Notebook on a nanobody against a flavin reductase family protein

The target was a flavin reductase family protein from Bacteroidota, possibly one domain of it: MKEINPLELKLNIFDEIGKKGFLLASGNATNHNSMTVGWASIGYLWRKPMMFVYVRPQRYTYEFMEKNEYFSVNFFHEKYNDVLQLFGTKSGRDIDKMHPQKISPKFFENKVIFYNEAEMVFICRKVYIEDLKPENFFDKTFLKNYPLHDFHRIYYGEIETIFEP

The binder was a nanobody, numbered sequentially along its chain, and it started as: EVQLQASGGGFVQPGGSLRLSCAASGSISVFPIVGWFRQAPGKEREFVSAIEGIRDGKSYYADSVKGRFTISRDNSKNTVYLQMNSLRAEDTATYYCAPYNYEDYFDNDDYWGQGTQVTVSS

Folding the sequences together gives this model.
Amino acid sequence: MKEINPLELKLNIFDEIGKKGFLLASGNATNHNSMTVGWASIGYLWRKPMMFVYVRPQRYTYEFMEKNEYFSVNFFHEKYNDVLQLFGTKSGRDIDKMHPQKISPKFFENKVIFYNEAEMVFICRKVYIEDLKPENFFDKTFLKNYPLHDFHRIYYGEIETIFEP
Amino acid sequence: EVQLQASGGGFVQPGGSLRLSCAASGSISVFPIVGWFRQAPGKEREFVSAIEGIRDGKSYYADSVKGRFTISRDNSKNTVYLQMNSLRAEDTATYYCAPYNYEDYFDNDDYWGQGTQVTVSS
């Protein structure tokens, strides 16, 4: 495990997030879930490095994000795209995501699971939430992303640890 | 693993009708919400319609198709249908069915499967 100083982080967020996607995970060694996400933000707020993740209310992972203090963001080499496709199309309500075939969930320091095969892992503490609101869209064309009125909840995560497993 | 396969496309004149089928290779109930999407050449994929699989589940429609298209779901046949009436030239596209939960990841073209072509032309 190689810990990365946030000030030395080298990440092309548009490639890693927008083109490749990642696994958002929450929960502990005995009860956890994850989903594939292609939308996120990384920044600096309240003098802390921050990860912002967006989850629709009908996702099974939403239940875990609501109940748990921590989440992890797990970036993978593209050879794991079949795993990302599976986790992006199937709910943990309907398949067993706790015992996946190609990746190994591990528990980080009594906080949250992560995946050992990830190239980079962000351990994030949930510190704030906000819901996207339809009345706050200045560009109404983005409302086309919410035909079911299933606006994302934004989870604000303080990045506590960044590492390569 | 359960796959979704769209079929039933074809050529039709304006004002005509087609019914598309989205058949699952297993139990379609593993997908809580199934959606129809379409893509015309040179355009971005767009949402067409979605249906919830639960008892008394809702149906959803893009404004451009509301009143003309009807989505339905038959869990005993593991199939979702899209009845397309009053078809217009702008409905010409490849139509895809997919789990709606896939939408946040659908920007990556590598994850879209086959579709069925609908051509509305005189």

Every structure and every change in binding described here was computed; nothing was measured.

Round 1 took alanine 50 to glycine. Ala50 sits in CDR2, where its small side chain made only slight contact with the target's Leu148. The affinity conferred by glycine 50 was predicted to trail that of the baseline, which stayed as it was. Gly50 could not be placed reliably in the model. Glycine has no side chain to offer a hydrophobic neighbor, which may be part of the reason, though the lost contact was small.

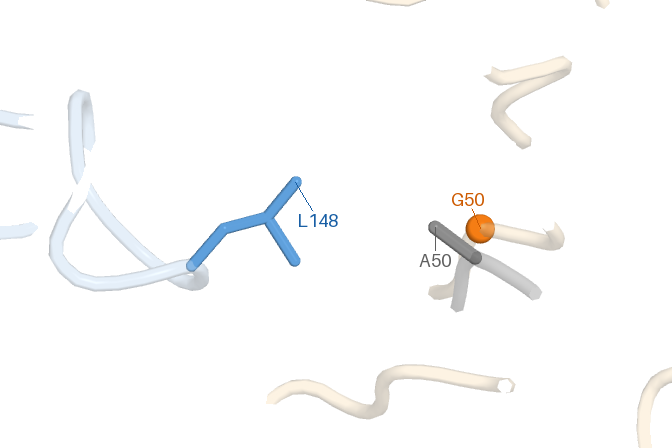
Close-up of alanine 50 to glycine beside the target's Leu148, with the old side chain in gray, the new one in orange and the target in blue. Dashes in these pictures mark polar contacts in a single prediction; only those that persist from model to model count as bonds in the text.

Round 2 took asparagine 108 to aspartate. Asn108, in CDR3, lightly touched the target's Lys19. Swapping in aspartate was predicted to leave the nanobody an equally good binder, so the baseline was kept. Asp108 held no lasting contact with the target. Elsewhere in the model, the binder's Pro32 came to rest on the target's Ser91 and its Glu44 formed a salt bridge with the target's Lys144. The new negative charge found no steady partner, which fits the flat result.

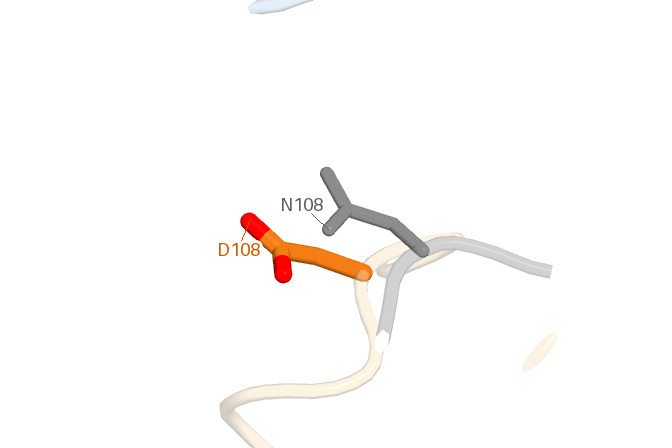
Close-up of asparagine 108 to aspartate, with the old binder laid onto the new pose and no target residue close enough to be drawn.

Round 3 took phenylalanine 31 to leucine. Phe31, in CDR1, lay against the target's Lys90. Leucine 31 was evaluated for its effect on binding, and the predicted call was neutral; the baseline did not change. Leu31 made just a glancing contact with the target's Thr89. Leucine is still hydrophobic but smaller than phenylalanine, and the contact given up probably contributed little.

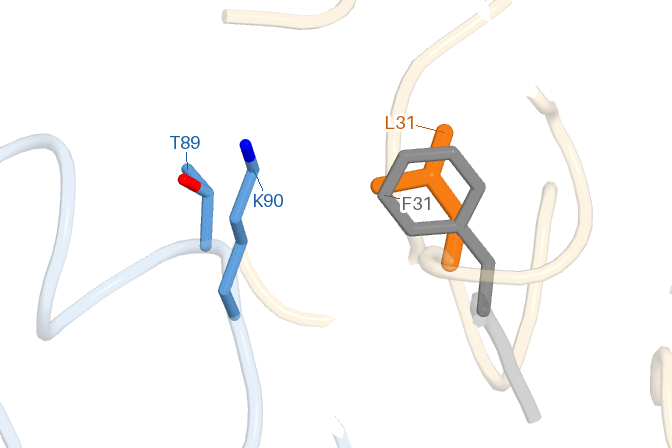
Close-up of phenylalanine 31 to leucine, with the target's Thr89 and Lys90 drawn.

Round 4 paired two CDR3 edits, tyrosine 105 to phenylalanine and asparagine 108 to aspartate. Tyr105 packed against the target's Thr36 and Val37, while Asn108 again only brushed Lys19. The affinity conferred by the pair was predicted to equal that of the baseline, which stood. Phe105 still covered Thr36 and Val37 and also reached Gly38; Asp108 again had no stable contact. The binder's Glu103 gained a salt bridge with the target's Arg59, while its Asp104 lost the one with Arg56. Phenylalanine keeps the aromatic ring, which may be why the packing survived.

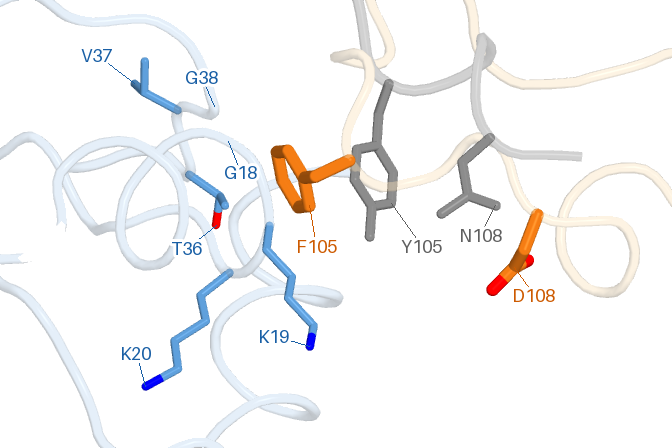
Close-up of tyrosine 105 to phenylalanine and asparagine 108 to aspartate, with the old binder laid onto the new pose and the target's Gly18, Lys19, Lys20, Thr36, Val37 and Gly38 drawn.

Round 5 took tyrosine 100 to glutamate. Tyr100, in CDR3, hydrogen-bonded to the target's Arg56 and Asp150 and packed against Pro147, Leu148 and Asp150. Swapping in glutamate was predicted to leave a weaker binder, and the baseline was retained. The model gave Glu100 no dependable position. Glutamate lacks the aromatic ring and would bring a negative charge toward Asp150, a likely mismatch.

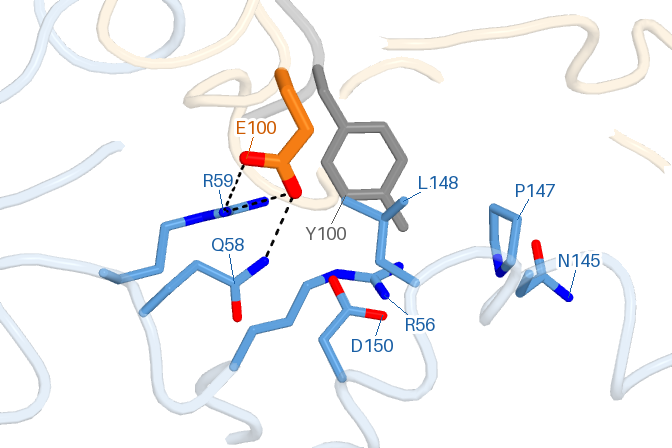
Close-up of tyrosine 100 to glutamate, with the target's Arg56, Gln58, Arg59, Asn145, Pro147, Leu148 and Asp150 drawn.

Round 6 took valine 30 to arginine. Val30, in CDR1, packed against the target's Asp94. Arginine 30 was evaluated for its effect on binding, and the predicted call was neutral, leaving the baseline in place. Arg30 merely grazed Asp94. Opposite charges could in principle have paired here, but no salt bridge appeared in the model, which may explain the lack of gain.

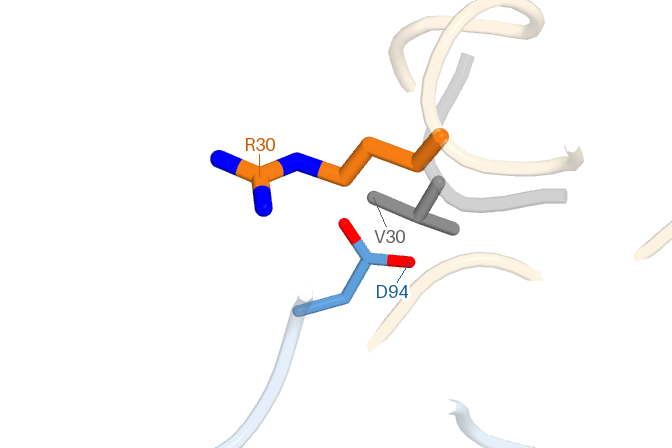
Close-up of valine 30 to arginine, with the target's Asp94 drawn.

Round 7 made two CDR3 edits together, asparagine 101 to serine and aspartate 107 to threonine. Asn101 packed against the target's Arg59, and Asp107 slightly touched Trp39. The affinity conferred by the two was predicted to equal that of the baseline, which carried on. The side chain of Ser101 hydrogen-bonded to the backbone of the target's Gly88, and Thr107 kept no steady contact. One modest polar contact may simply have replaced another, though the pair cannot be separated.

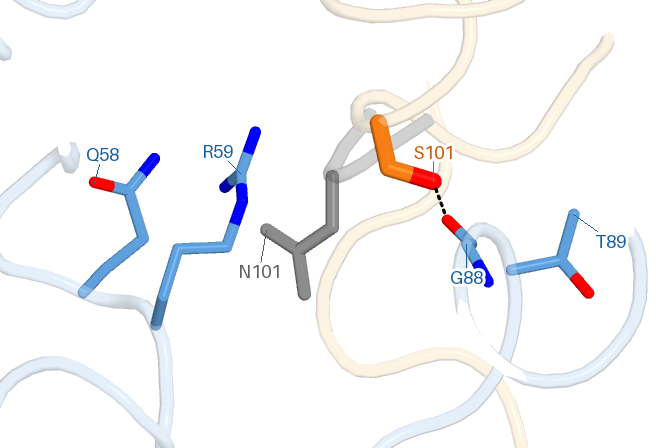
Close-up of asparagine 101 to serine, with the target's Gln58, Arg59, Gly88 and Thr89 drawn.

Round 8 tried tyrosine 105 to phenylalanine by itself. Tyr105 still packed against the target's Thr36 and Val37 in the baseline. Swapping in phenylalanine was predicted to leave an equally good binder, and the baseline remained. Phe105 lay against Thr36 and Leu84, and the binder's Asn101 gained a hydrogen bond to the target's Arg56. As in round 4, the ring seemed able to do without its hydroxyl.

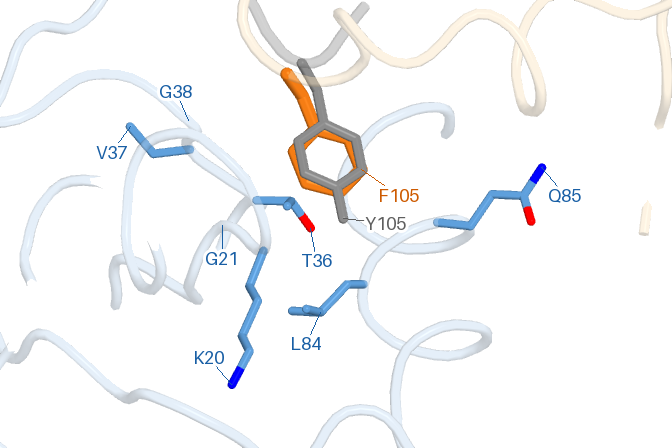
Close-up of tyrosine 105 to phenylalanine, with the target's Lys20, Gly21, Thr36, Val37, Gly38, Leu84 and Gln85 drawn.

Round 9 took asparagine 101 to tyrosine. Asn101 packed only against the target's Arg59. Tyrosine 101 was evaluated for its effect on binding, and the predicted call was favorable; this design became the new baseline. Tyr101 spread over Arg56, Gln58 and Arg59 and hydrogen-bonded to Gln58, while the binder's Tyr102 gained a hydrogen bond to Gln85. A large aromatic side chain that can also hydrogen-bond likely suits this polar, arginine-rich patch better than a short amide.

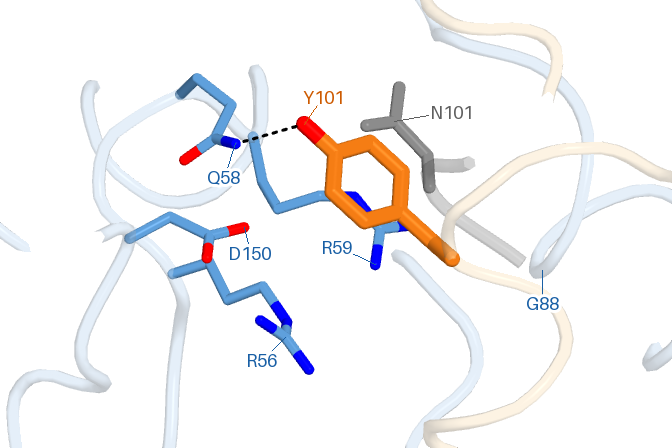
Close-up of asparagine 101 to tyrosine, with the target's Arg56, Gln58, Arg59, Gly88 and Asp150 drawn.

Round 10 returned to position 100, tyrosine to proline. Tyr100 was still hydrogen-bonded to the target's Arg56 and Asp150 and packed on Pro147, Leu148 and Asp150. The affinity conferred by proline 100 was predicted to trail that of the baseline by a wide margin, so the edit was dropped. Pro100 had no trustworthy placement. Like glutamate, proline lacks both the ring and the hydroxyl, the probable source of the loss.

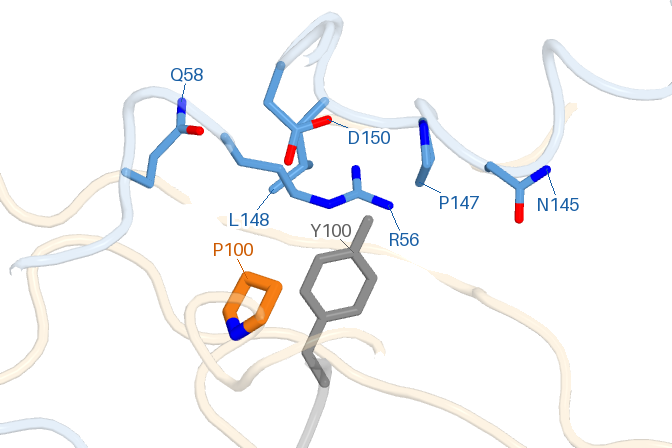
Close-up of tyrosine 100 to proline, with the target's Arg56, Gln58, Asn145, Pro147, Leu148 and Asp150 drawn.

Round 11 joined proline 32 to glutamate, in CDR1, with tyrosine 105 to leucine, in CDR3. Pro32 packed on the target's Ser91. Tyr105 packed on Thr36, Val37 and Gly88, and its side chain hydrogen-bonded to the backbone of Gln85. Swapping in both was predicted to leave a stronger binder, and the pair was carried forward as the new baseline. Glu32 packed on and hydrogen-bonded to Ser91 and formed a salt bridge with Arg93; Leu105 kept only Thr36. The charge match with Arg93 is a plausible benefit, but the two edits were not tested apart.

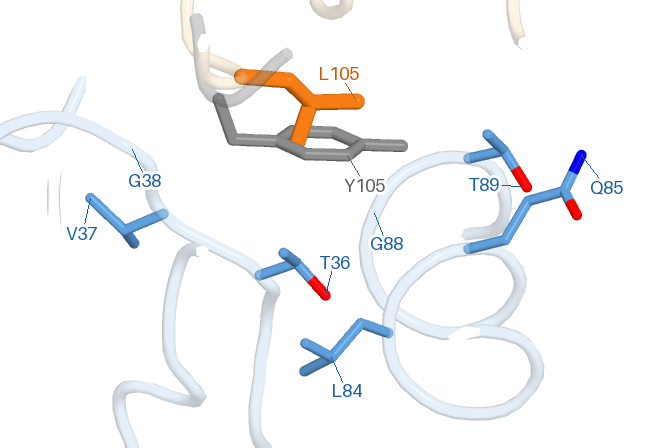
Close-up of tyrosine 105 to leucine, with the target's Thr36, Val37, Gly38, Leu84, Gln85, Gly88 and Thr89 drawn.

Round 12 combined proline 99 to valine with tyrosine 101 to asparagine, both in CDR3. Pro99 packed on the target's Thr89, and Tyr101 on Arg56, Gln58 and Arg59. The pair was evaluated for its effect on binding, and the predicted call was strongly unfavorable; the baseline was unchanged. Neither new residue settled into a reliable pose. Giving up the broad aromatic surface at 101 probably hurt, but how much valine 99 added is unknown.

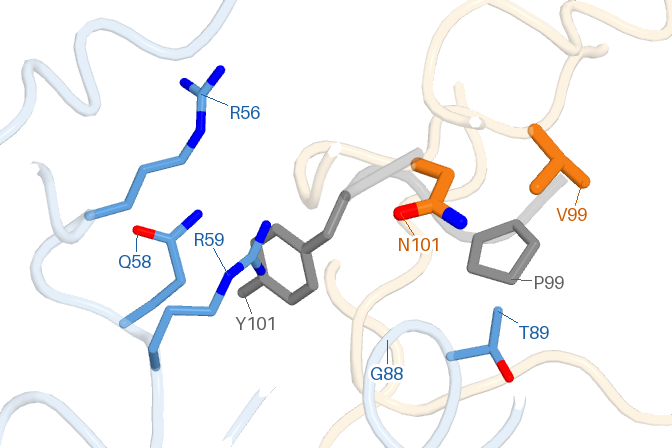
Close-up of tyrosine 101 to asparagine and proline 99 to valine, with the target's Arg56, Gln58, Arg59, Gly88 and Thr89 drawn.

Round 13 took phenylalanine 31 to tyrosine. Phe31 now packed on both Thr89 and Lys90 of the target. The affinity conferred by tyrosine 31 was predicted to equal that of the baseline, which was kept. Tyr31 packed on the same two residues. The ring was preserved and the added hydroxyl gained no modelled partner, consistent with no change.

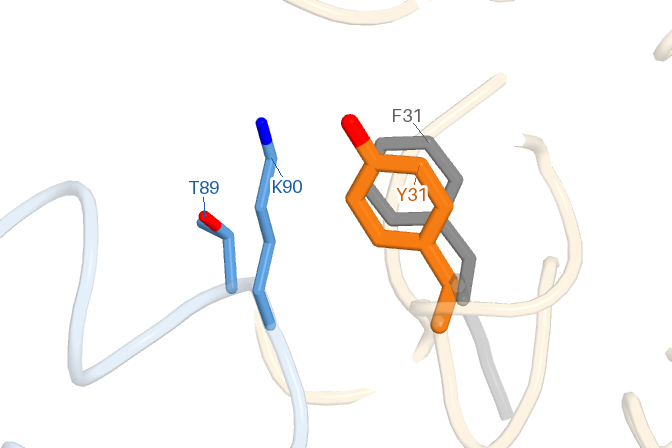
Close-up of phenylalanine 31 to tyrosine, with the target's Thr89 and Lys90 drawn.

Round 14 took tyrosine 102 to leucine. Tyr102, in CDR3, packed on the target's Thr89. Swapping in leucine was predicted to leave a stronger binder, and it became the new baseline. Leu102 itself only skimmed Thr89, but the binder's Gln3 now packed on Gln85 and Thr89 and hydrogen-bonded to Gln85. The smaller side chain may have made room for Gln3.

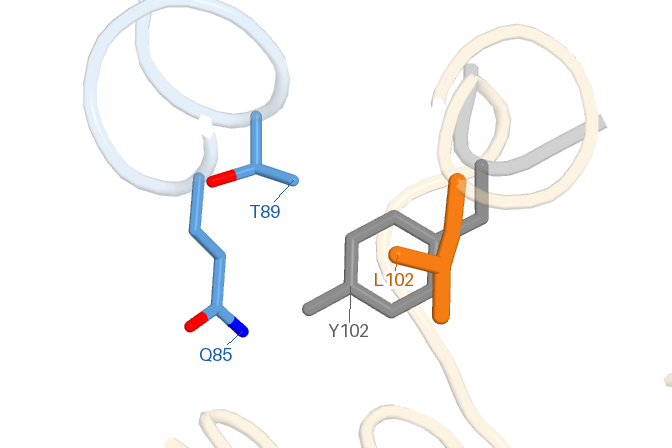
Close-up of tyrosine 102 to leucine, with the target's Gln85 and Thr89 drawn.

Round 15 took isoleucine 33 to phenylalanine. Ile33, in CDR1, packed on the target's Gln58 and Leu148. Phenylalanine 33 was evaluated for its effect on binding, and the predicted call was strongly unfavorable, so the baseline held. Phe33 touched the same two residues. The binder's Glu32 shifted onto the target's Arg59 and the backbone of its Tyr60, while hydrogen bonds from the binder's Glu1 and Gln3 to Gln85 disappeared. The bulkier ring may have disturbed the neighboring contacts, though these changes do not fully explain so large a drop.

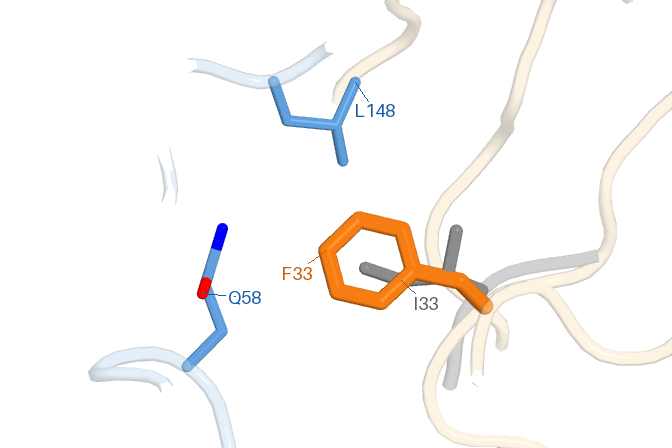
Close-up of isoleucine 33 to phenylalanine, with the target's Gln58 and Leu148 drawn.

The best design overall was the one from round 14, carrying glutamate 32, tyrosine 101, leucine 102 and leucine 105. It was predicted to bind far better than the start, with moderate confidence in its modelled interface: EVQLQASGGGFVQPGGSLRLSCAASGSISVFEIVGWFRQAPGKEREFVSAIEGIRDGKSYYADSVKGRFTISRDNSKNTVYLQMNSLRAEDTATYYCAPYYLEDLFDNDDYWGQGTQVTVSS

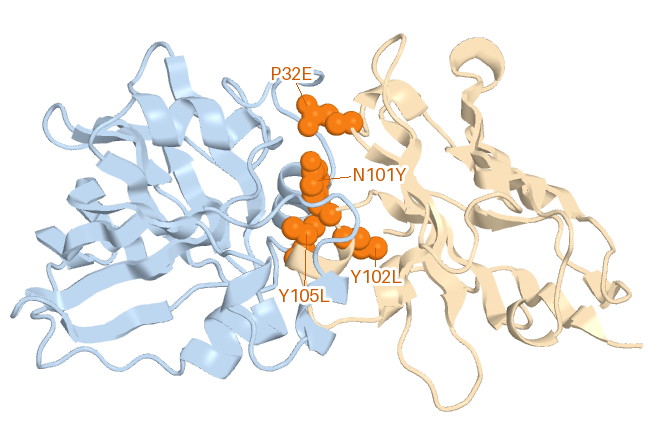
The whole final complex, with the target in pale blue, the binder in pale orange and the side chains that differ from the start as orange spheres.

For this target, the predictions favor a binder whose CDR3 presents two tyrosines. Tyr100 serves Arg56, Pro147, Leu148 and Asp150, and both replacements tried there, glutamate and proline, were predicted to lose affinity. Tyr101 covers Arg56, Gln58 and Arg59; asparagine and serine looked no better than each other there, though serine came with a second edit. In CDR1, position 33 wants the compact hydrophobic isoleucine rather than phenylalanine, and position 50 in CDR2 prefers alanine to glycine. An acid at 32 is promising opposite Arg93, but its gain is shared with leucine 105. Position 105 accepted phenylalanine as readily as tyrosine, and leucine was tried only alongside that acid. Leucine at 102 is favored over tyrosine, seemingly through Gln3 rather than its own contact. Positions 30, 31 and 108 tolerated the edits tried and offered little to gain. Asp104, modelled in a salt bridge with Arg56, was never varied, so keeping it is only a sensible precaution. What to avoid, on these predictions, is losing the ring at 100, adding bulk at 33, or changing 99 and 101 together.